Client: The target is an HMA domain-containing protein from Cyanobacteriota.

Target sequence: MTLTLKVPKMACSACVNTITQAIRSVDTNATVQAEPKTKLVNIETQASATAIKEALASVGYPAA

Starting nanobody: QVQLVESGGGLVQAGGSLRLSCAASGFTSPIAIMGWYRQAPGKQRELVAAILSTGVPVYADFVEGRFTISRGNAKNTVYLQMNSLSVEDTAVYYCATLVVNSRLDISLYWGQGTQVTVSS

Here is the predicted structure of the unmutated complex.
């Protein structure tokens, strides 16, 4: 499944690392492409969108 | 018999410090994220700090470098060192865990909370 989420608080590469780790804590095999300039995160995962969104919210980077 | 037990709350004067502890027990699935939330009367619960299983911390903007989250030697214990406290930090502080049972099944657990009161 491919997800595209907007993460408004993503501002820098440290945010990208945190966001990627949160997503991979749910699905270790997820492919994550996060771009701070656009605030978009593209995710290829077998996890549900709800689980991914909950993990992001739990680290302070909720999806819009 | 999953348990999250917070400790370390109390009354402190403005400018003071407190250290909160949260011990997690009874979990059979990995704890992916541990964190601290707070709720003041009449306000929504808000994230204060979180720490991933890798040890990477995250802080809310209002923390402004005053608080430090860390994991203890026991892998299911988390601490929040709170320095330079002000009256606006007065709230009930909750420990929370995000547990991954599977890629389709995650659980969020909450402690009972510990009161932090900052007097001016």
């Amino acid at each position: 499944m491919t997800l595209t989420l907007k993460v408004p608080k993503m501002a820098c590469s440290a945010c990208v690392n945190t966001i990627t780790q949160a997503i991979r804590s749910v699905d270790t095999n997820a492919t994550v492409q996060a771009e701070p300039k656009t605030k978009l995160v593209n995710i290829e995962t077998q996890a549900s969108a709800t689980a991914i969104k909950e993990a992001l919210a739990s680290v302070g980077y909720p999806a819009a | 018999q999953v348990q999250l037990v917070e400790s370390g709350g109390g009354l402190v004067q403005a400018g003071g410090s407190l250290r909160l502890s949260c011990a997690a027990s009874g979990f059979t699935s990995p704890i992916a994220i541990m964190g601290w939330y707070r709720q003041a009367p009449g306000k929504q619960r808000e994230l204060v700090a979180a720490i991933l299983s890798t040890g990477v911390p995250v802080y809310a903007d209002f923390v402004e470098g005053r608080f430090t989250i860390s994991r203890g030697n026991a892998k299911n214990t988390v601490y929040l060192q709170m320095n330079s406290l002000s009256v606006e930090d007065t709230a009930v502080y909750y420990c929370a865990t995000l547990v991954v049972n599977s890629r389709l099944d995650i659980s969020l657990y909450w402690g009972q909370g510990t009161q932090v009161t900052v007097s001016s």

Consultant: Every structure and outcome here is computed rather than measured, with designs judged at their predicted interface.

Client: Numbering straight along each chain, the first round is R103F in the binder's CDR3. What happens?

Consultant: R103 lies against target loop residues D27, Q46 and A47. Predicted affinity falls steeply with the change, so the start remains the working design. The variant has no reliable placement to inspect, but a rigid, nonpolar ring may suit this partly polar patch less than flexible arginine does.

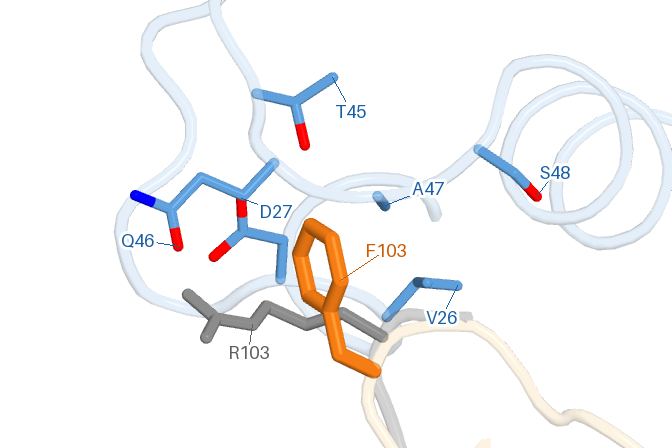
R103F overlaid on the earlier pose, with the old side chain gray, the new one orange, and target residues including D27, Q46 and A47 blue. In every panel, a dashed line is a polar contact in that particular model; the description keeps to bonds found in a majority of the models.

Client: What about R103T+L104F?

Consultant: This also replaces the binder's L104, which touches target A47 and S48. The pair is far inferior by the score and is dropped. Its binding position is uncertain; shortening one side chain, enlarging the other, or both could unsettle CDR3.

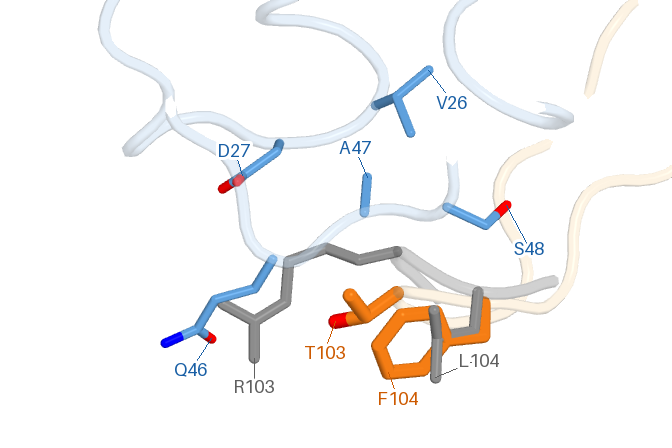
R103T+L104F laid onto the earlier pose, beside target D27, Q46, A47 and S48.

Client: And I106V, further along CDR3?

Consultant: I106 rests on A51 and E54 in a target helix. The modelled interface improves, and this becomes the working design. V106 keeps both contacts and adds target V26. Binder L47 reaches target V59, and binder L104 picks up target D27 and Q46, while R103 leaves that patch. The smaller side chain may let the loop settle differently.

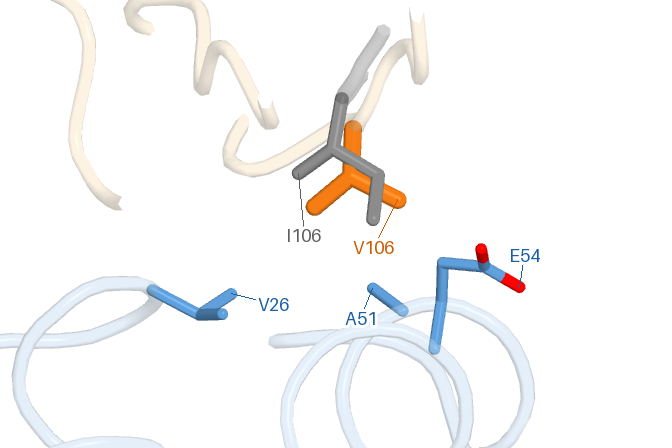
I106V with target V26, A51 and E54.

Client: How does L52T fare in CDR2?

Consultant: L52 sits against the target's helical Q21 and A22. With threonine, predicted affinity falls sharply, so leucine stays. No dependable bound arrangement emerges, but threonine is probably too short and polar to cover that helix face.

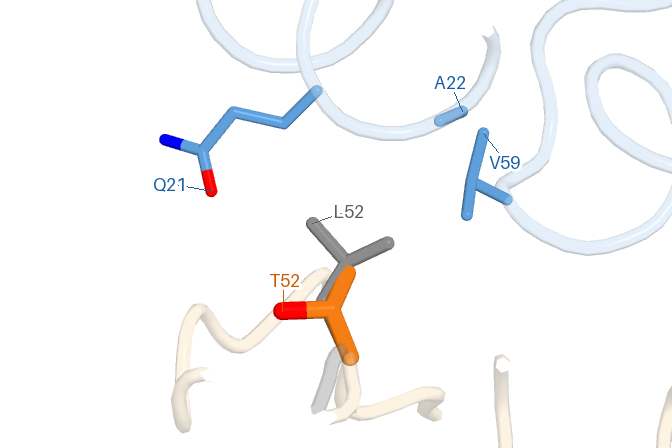
L52T superimposed on the earlier pose, near target Q21, A22 and V59.

Client: What does V100Y do?

Consultant: V100, in CDR3, makes a nonpolar contact with target V26. The modelled interface deteriorates, and the change is set aside. Y100 lies on target S25 instead, hydrogen bonding to its backbone. Binder Y37 gains bonds to the target backbone at A57 and S58, but binder T54 loses its bond to Q21, and I33 and L52 lose some packing. The larger ring seems to shift the binder at a net cost.

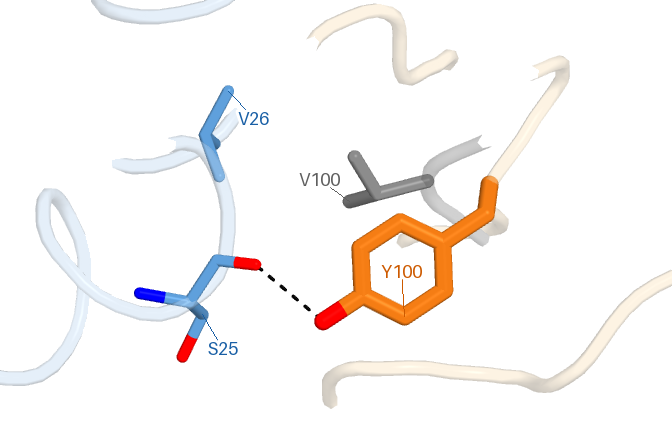
V100Y with target S25 and V26.

Client: What comes of A32T+I33N in CDR1?

Consultant: A32 touches target S25, and I33 covers target S58 and V59. By the score this variant is greatly inferior, and it is not kept. It cannot be placed with confidence. Putting a polar amide against V59 is a plausible cost, though this round cannot separate the two changes.

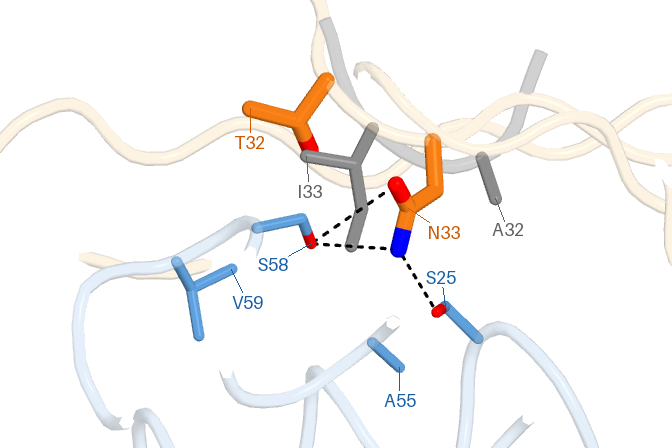
A32T+I33N with target S25, A55, S58 and V59.

Client: Suppose that position stays hydrophobic, with I33F?

Consultant: The starting point is again isoleucine against target S58 and V59. There is a large fall in predicted affinity, so I33 remains. With no trustworthy pose, I can only infer that hydrophobicity is not enough and the ring is the wrong shape for the space.

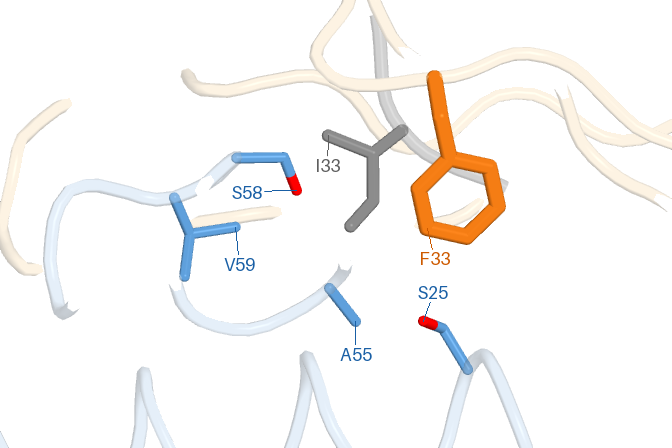
I33F with target S25, A55, S58 and V59.

Client: How about V56N+L98R?

Consultant: V56 in CDR2 only grazes target Q21, while L98 in CDR3 rests on target A55. The modelled interface deteriorates badly, and neither change carries forward. Yet N56 packs against Q21, and R98 forms a salt bridge with target E54, plus hydrogen bonds to its backbone and to target S58. Binder V106 loses its contact with E54. Perhaps the new bonds cannot repay the cost of stripping water from these polar groups.

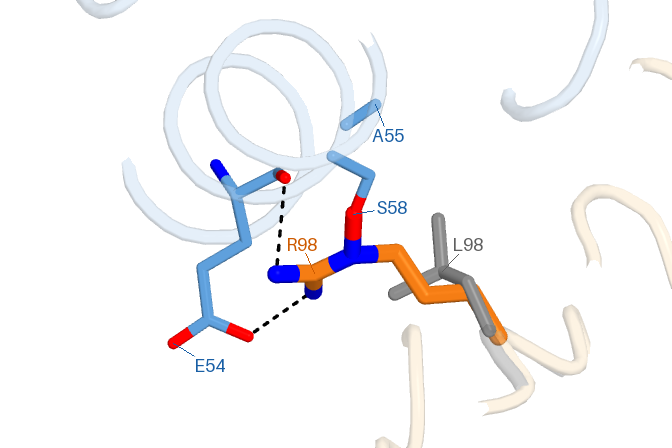
L98R with target E54, A55 and S58.

Client: And V58T+V100Y?

Consultant: The binder's V58 touches target V59, and its V100 touches target V26. This combination is far inferior by the score, so both valines stay. T58 contacts target T18 and V59 and bonds to the V59 backbone, while Y100 packs against S25 and V26 and bonds to both backbones. Those contacts don't explain the loss. V100Y was unfavorable alone, and V58T may add a penalty for burying a hydroxyl.

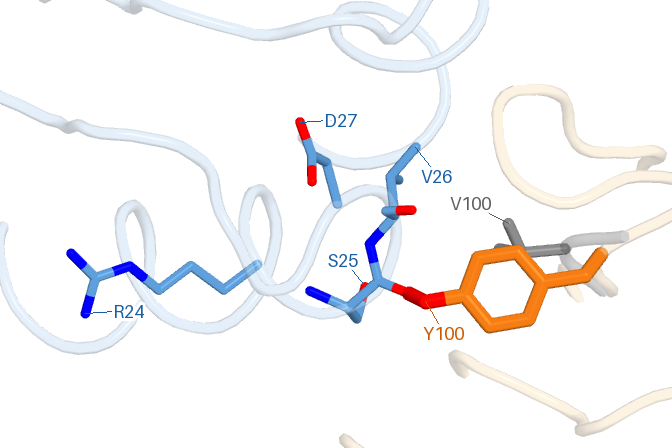
V100Y with target R24, S25, V26 and D27.

Client: What happens with L104G?

Consultant: In the working design, L104 lies across target D27, Q46 and A47. Predicted affinity falls a long way, and leucine is retained. The variant's pose is unresolved. Glycine removes the side chain and loosens the backbone, either of which could cost CDR3 its hold on these loops.

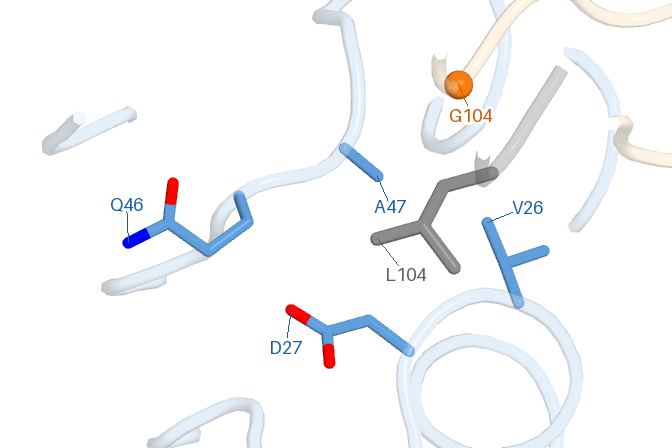
L104G with target V26, D27, Q46 and A47.

Client: Back in CDR2, what does L52F give?

Consultant: L52 still contacts target Q21 and A22. Predicted affinity rises, and L52F joins I106V in the working design. F52 keeps those partners and extends to target T18 and V59. Binder Y37 gains a hydrogen bond to the target's S58 backbone, and binder V56 settles against Q21. Binder I33 trades target S58 for S25, and binder V58 loses V59. The ring probably helps by spanning both target helices.

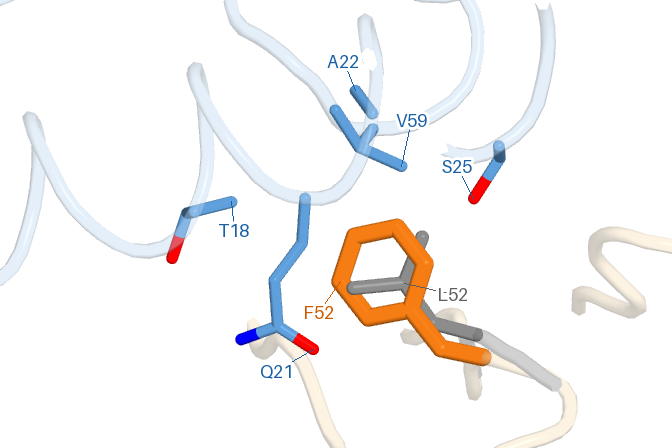
L52F with target T18, Q21, A22, S25 and V59.

Client: What is the effect of M34Q+V99T?

Consultant: Neither M34 in CDR1 nor V99 in CDR3 touches the target consistently. The variant is superior by the score and becomes the working design. The new residues make no steady contact either. Binder A32 takes over target S25 from I33, and F52 loses target T18. The contacts offer no clear explanation; an indirect effect on loop shape is possible, and neither change can be credited alone.

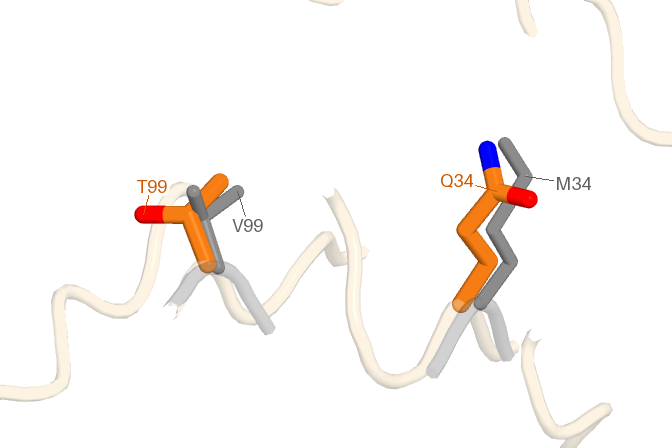
M34Q+V99T, with no target residue near enough to be drawn.

Client: Where does F52R+V106W come out?

Consultant: F52 covers target Q21, A22 and V59, and V106 sits among target V26, A51 and E54. The modelled interface deteriorates severely, leaving the working design as it is. No convincing pose is found. Arginine may bring charge onto a largely nonpolar patch, tryptophan may crowd a small space, or both.

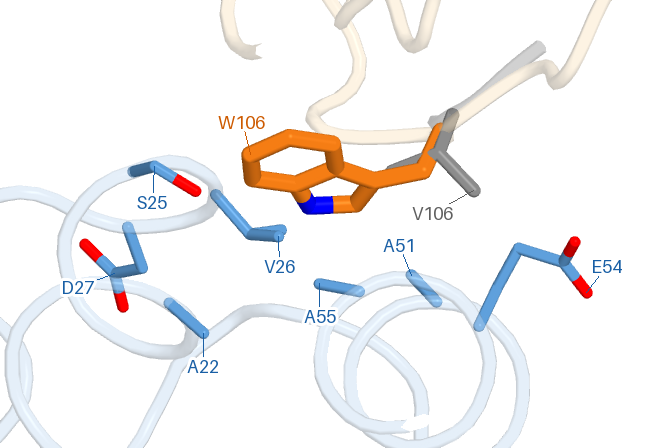
V106W overlaid on the earlier pose, among target residues including V26, A51, E54 and A55.

Client: And A32N?

Consultant: The binder's A32 rests against target S25. Predicted affinity falls, so alanine is kept. N32 replaces that packing with a hydrogen bond to the S25 backbone. Binder I33 and F52 regain target S25 and T18 respectively, but binder L98 loses its contact with target E54. The amide may gain less from its bond than it pays to leave water.

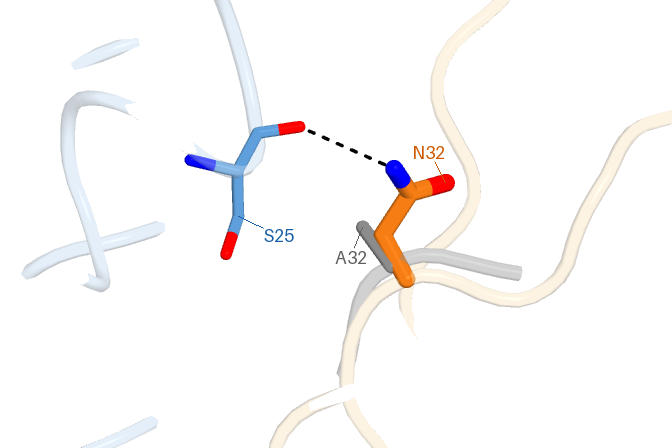
A32N with target S25.

Client: What if V106I restores the original residue?

Consultant: V106 touches target V26, A51 and E54. The two versions are about level by the score, and valine stays. I106 reaches the same residues, which suggests that valine's earlier advantage depended on the surrounding sequence.

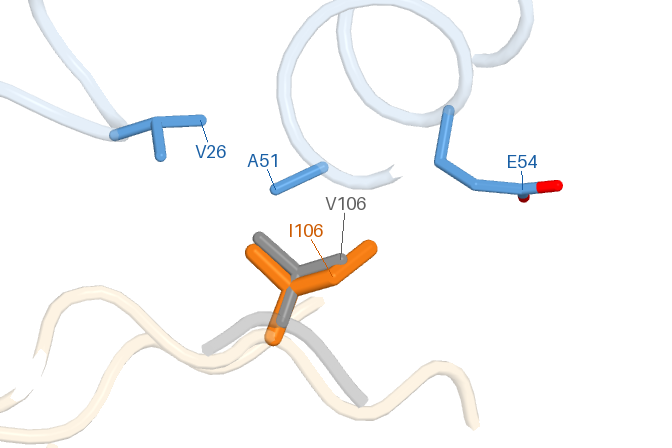
V106I with target V26, A51 and E54.

Client: How does I33L compare?

Consultant: I33 now contacts target V59. Predicted affinity is essentially unchanged, so the change is not adopted. L33 holds V59 and adds target S58; binder F52 gains target S25, while binder L98 loses target E54. A similarly sized aliphatic side chain apparently serves equally well.

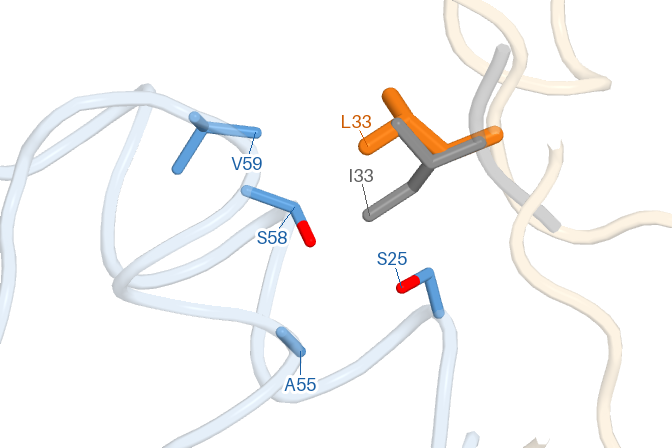
I33L with target S25, A55, S58 and V59.

Client: Which design ranks highest overall?

Consultant: The one carrying M34Q+L52F+V99T+I106V. It is far superior to the start by the score, and its interface is predicted with confidence.

Final sequence: QVQLVESGGGLVQAGGSLRLSCAASGFTSPIAIQGWYRQAPGKQRELVAAIFSTGVPVYADFVEGRFTISRGNAKNTVYLQMNSLSVEDTAVYYCATLTVNSRLDVSLYWGQGTQVTVSS

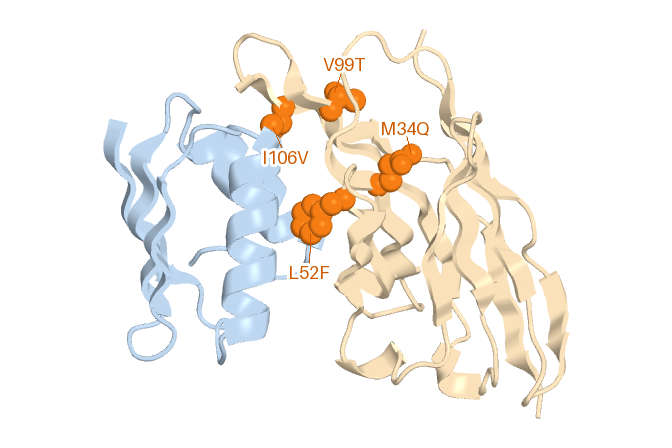
The whole final complex, with the target pale blue, the binder pale orange, and side chains that differ from the start as orange spheres.

Client: So what does this target want from a binder?

Consultant: The predictions favor well-fitted hydrophobic side chains across its two helices. At binder position 52 they prefer phenylalanine, covering target Q21, A22 and V59. Position 33 suits isoleucine or leucine against target V59, and position 106 takes valine or, in the final setting, isoleucine against target V26, A51 and E54. They also favor keeping binder A32 on target S25, V100 on target V26, and L104 on the target loops at D27, Q46 and A47.

Binder L47, V56, V58 and L98 complete the packing, and Y37 bonds to the target's S58 backbone, though none of these is varied alone. Binder Q34 and T99 are favored as a pair, without steady contact.

The predictions argue against aromatic rings at binder positions 33, 100 and 103, and against shrinking 52 or 104. They also disfavor trading nonpolar contact residues for polar ones: every variant whose new side chain hydrogen bonds to the target has lower predicted affinity, even when a salt bridge comes with it.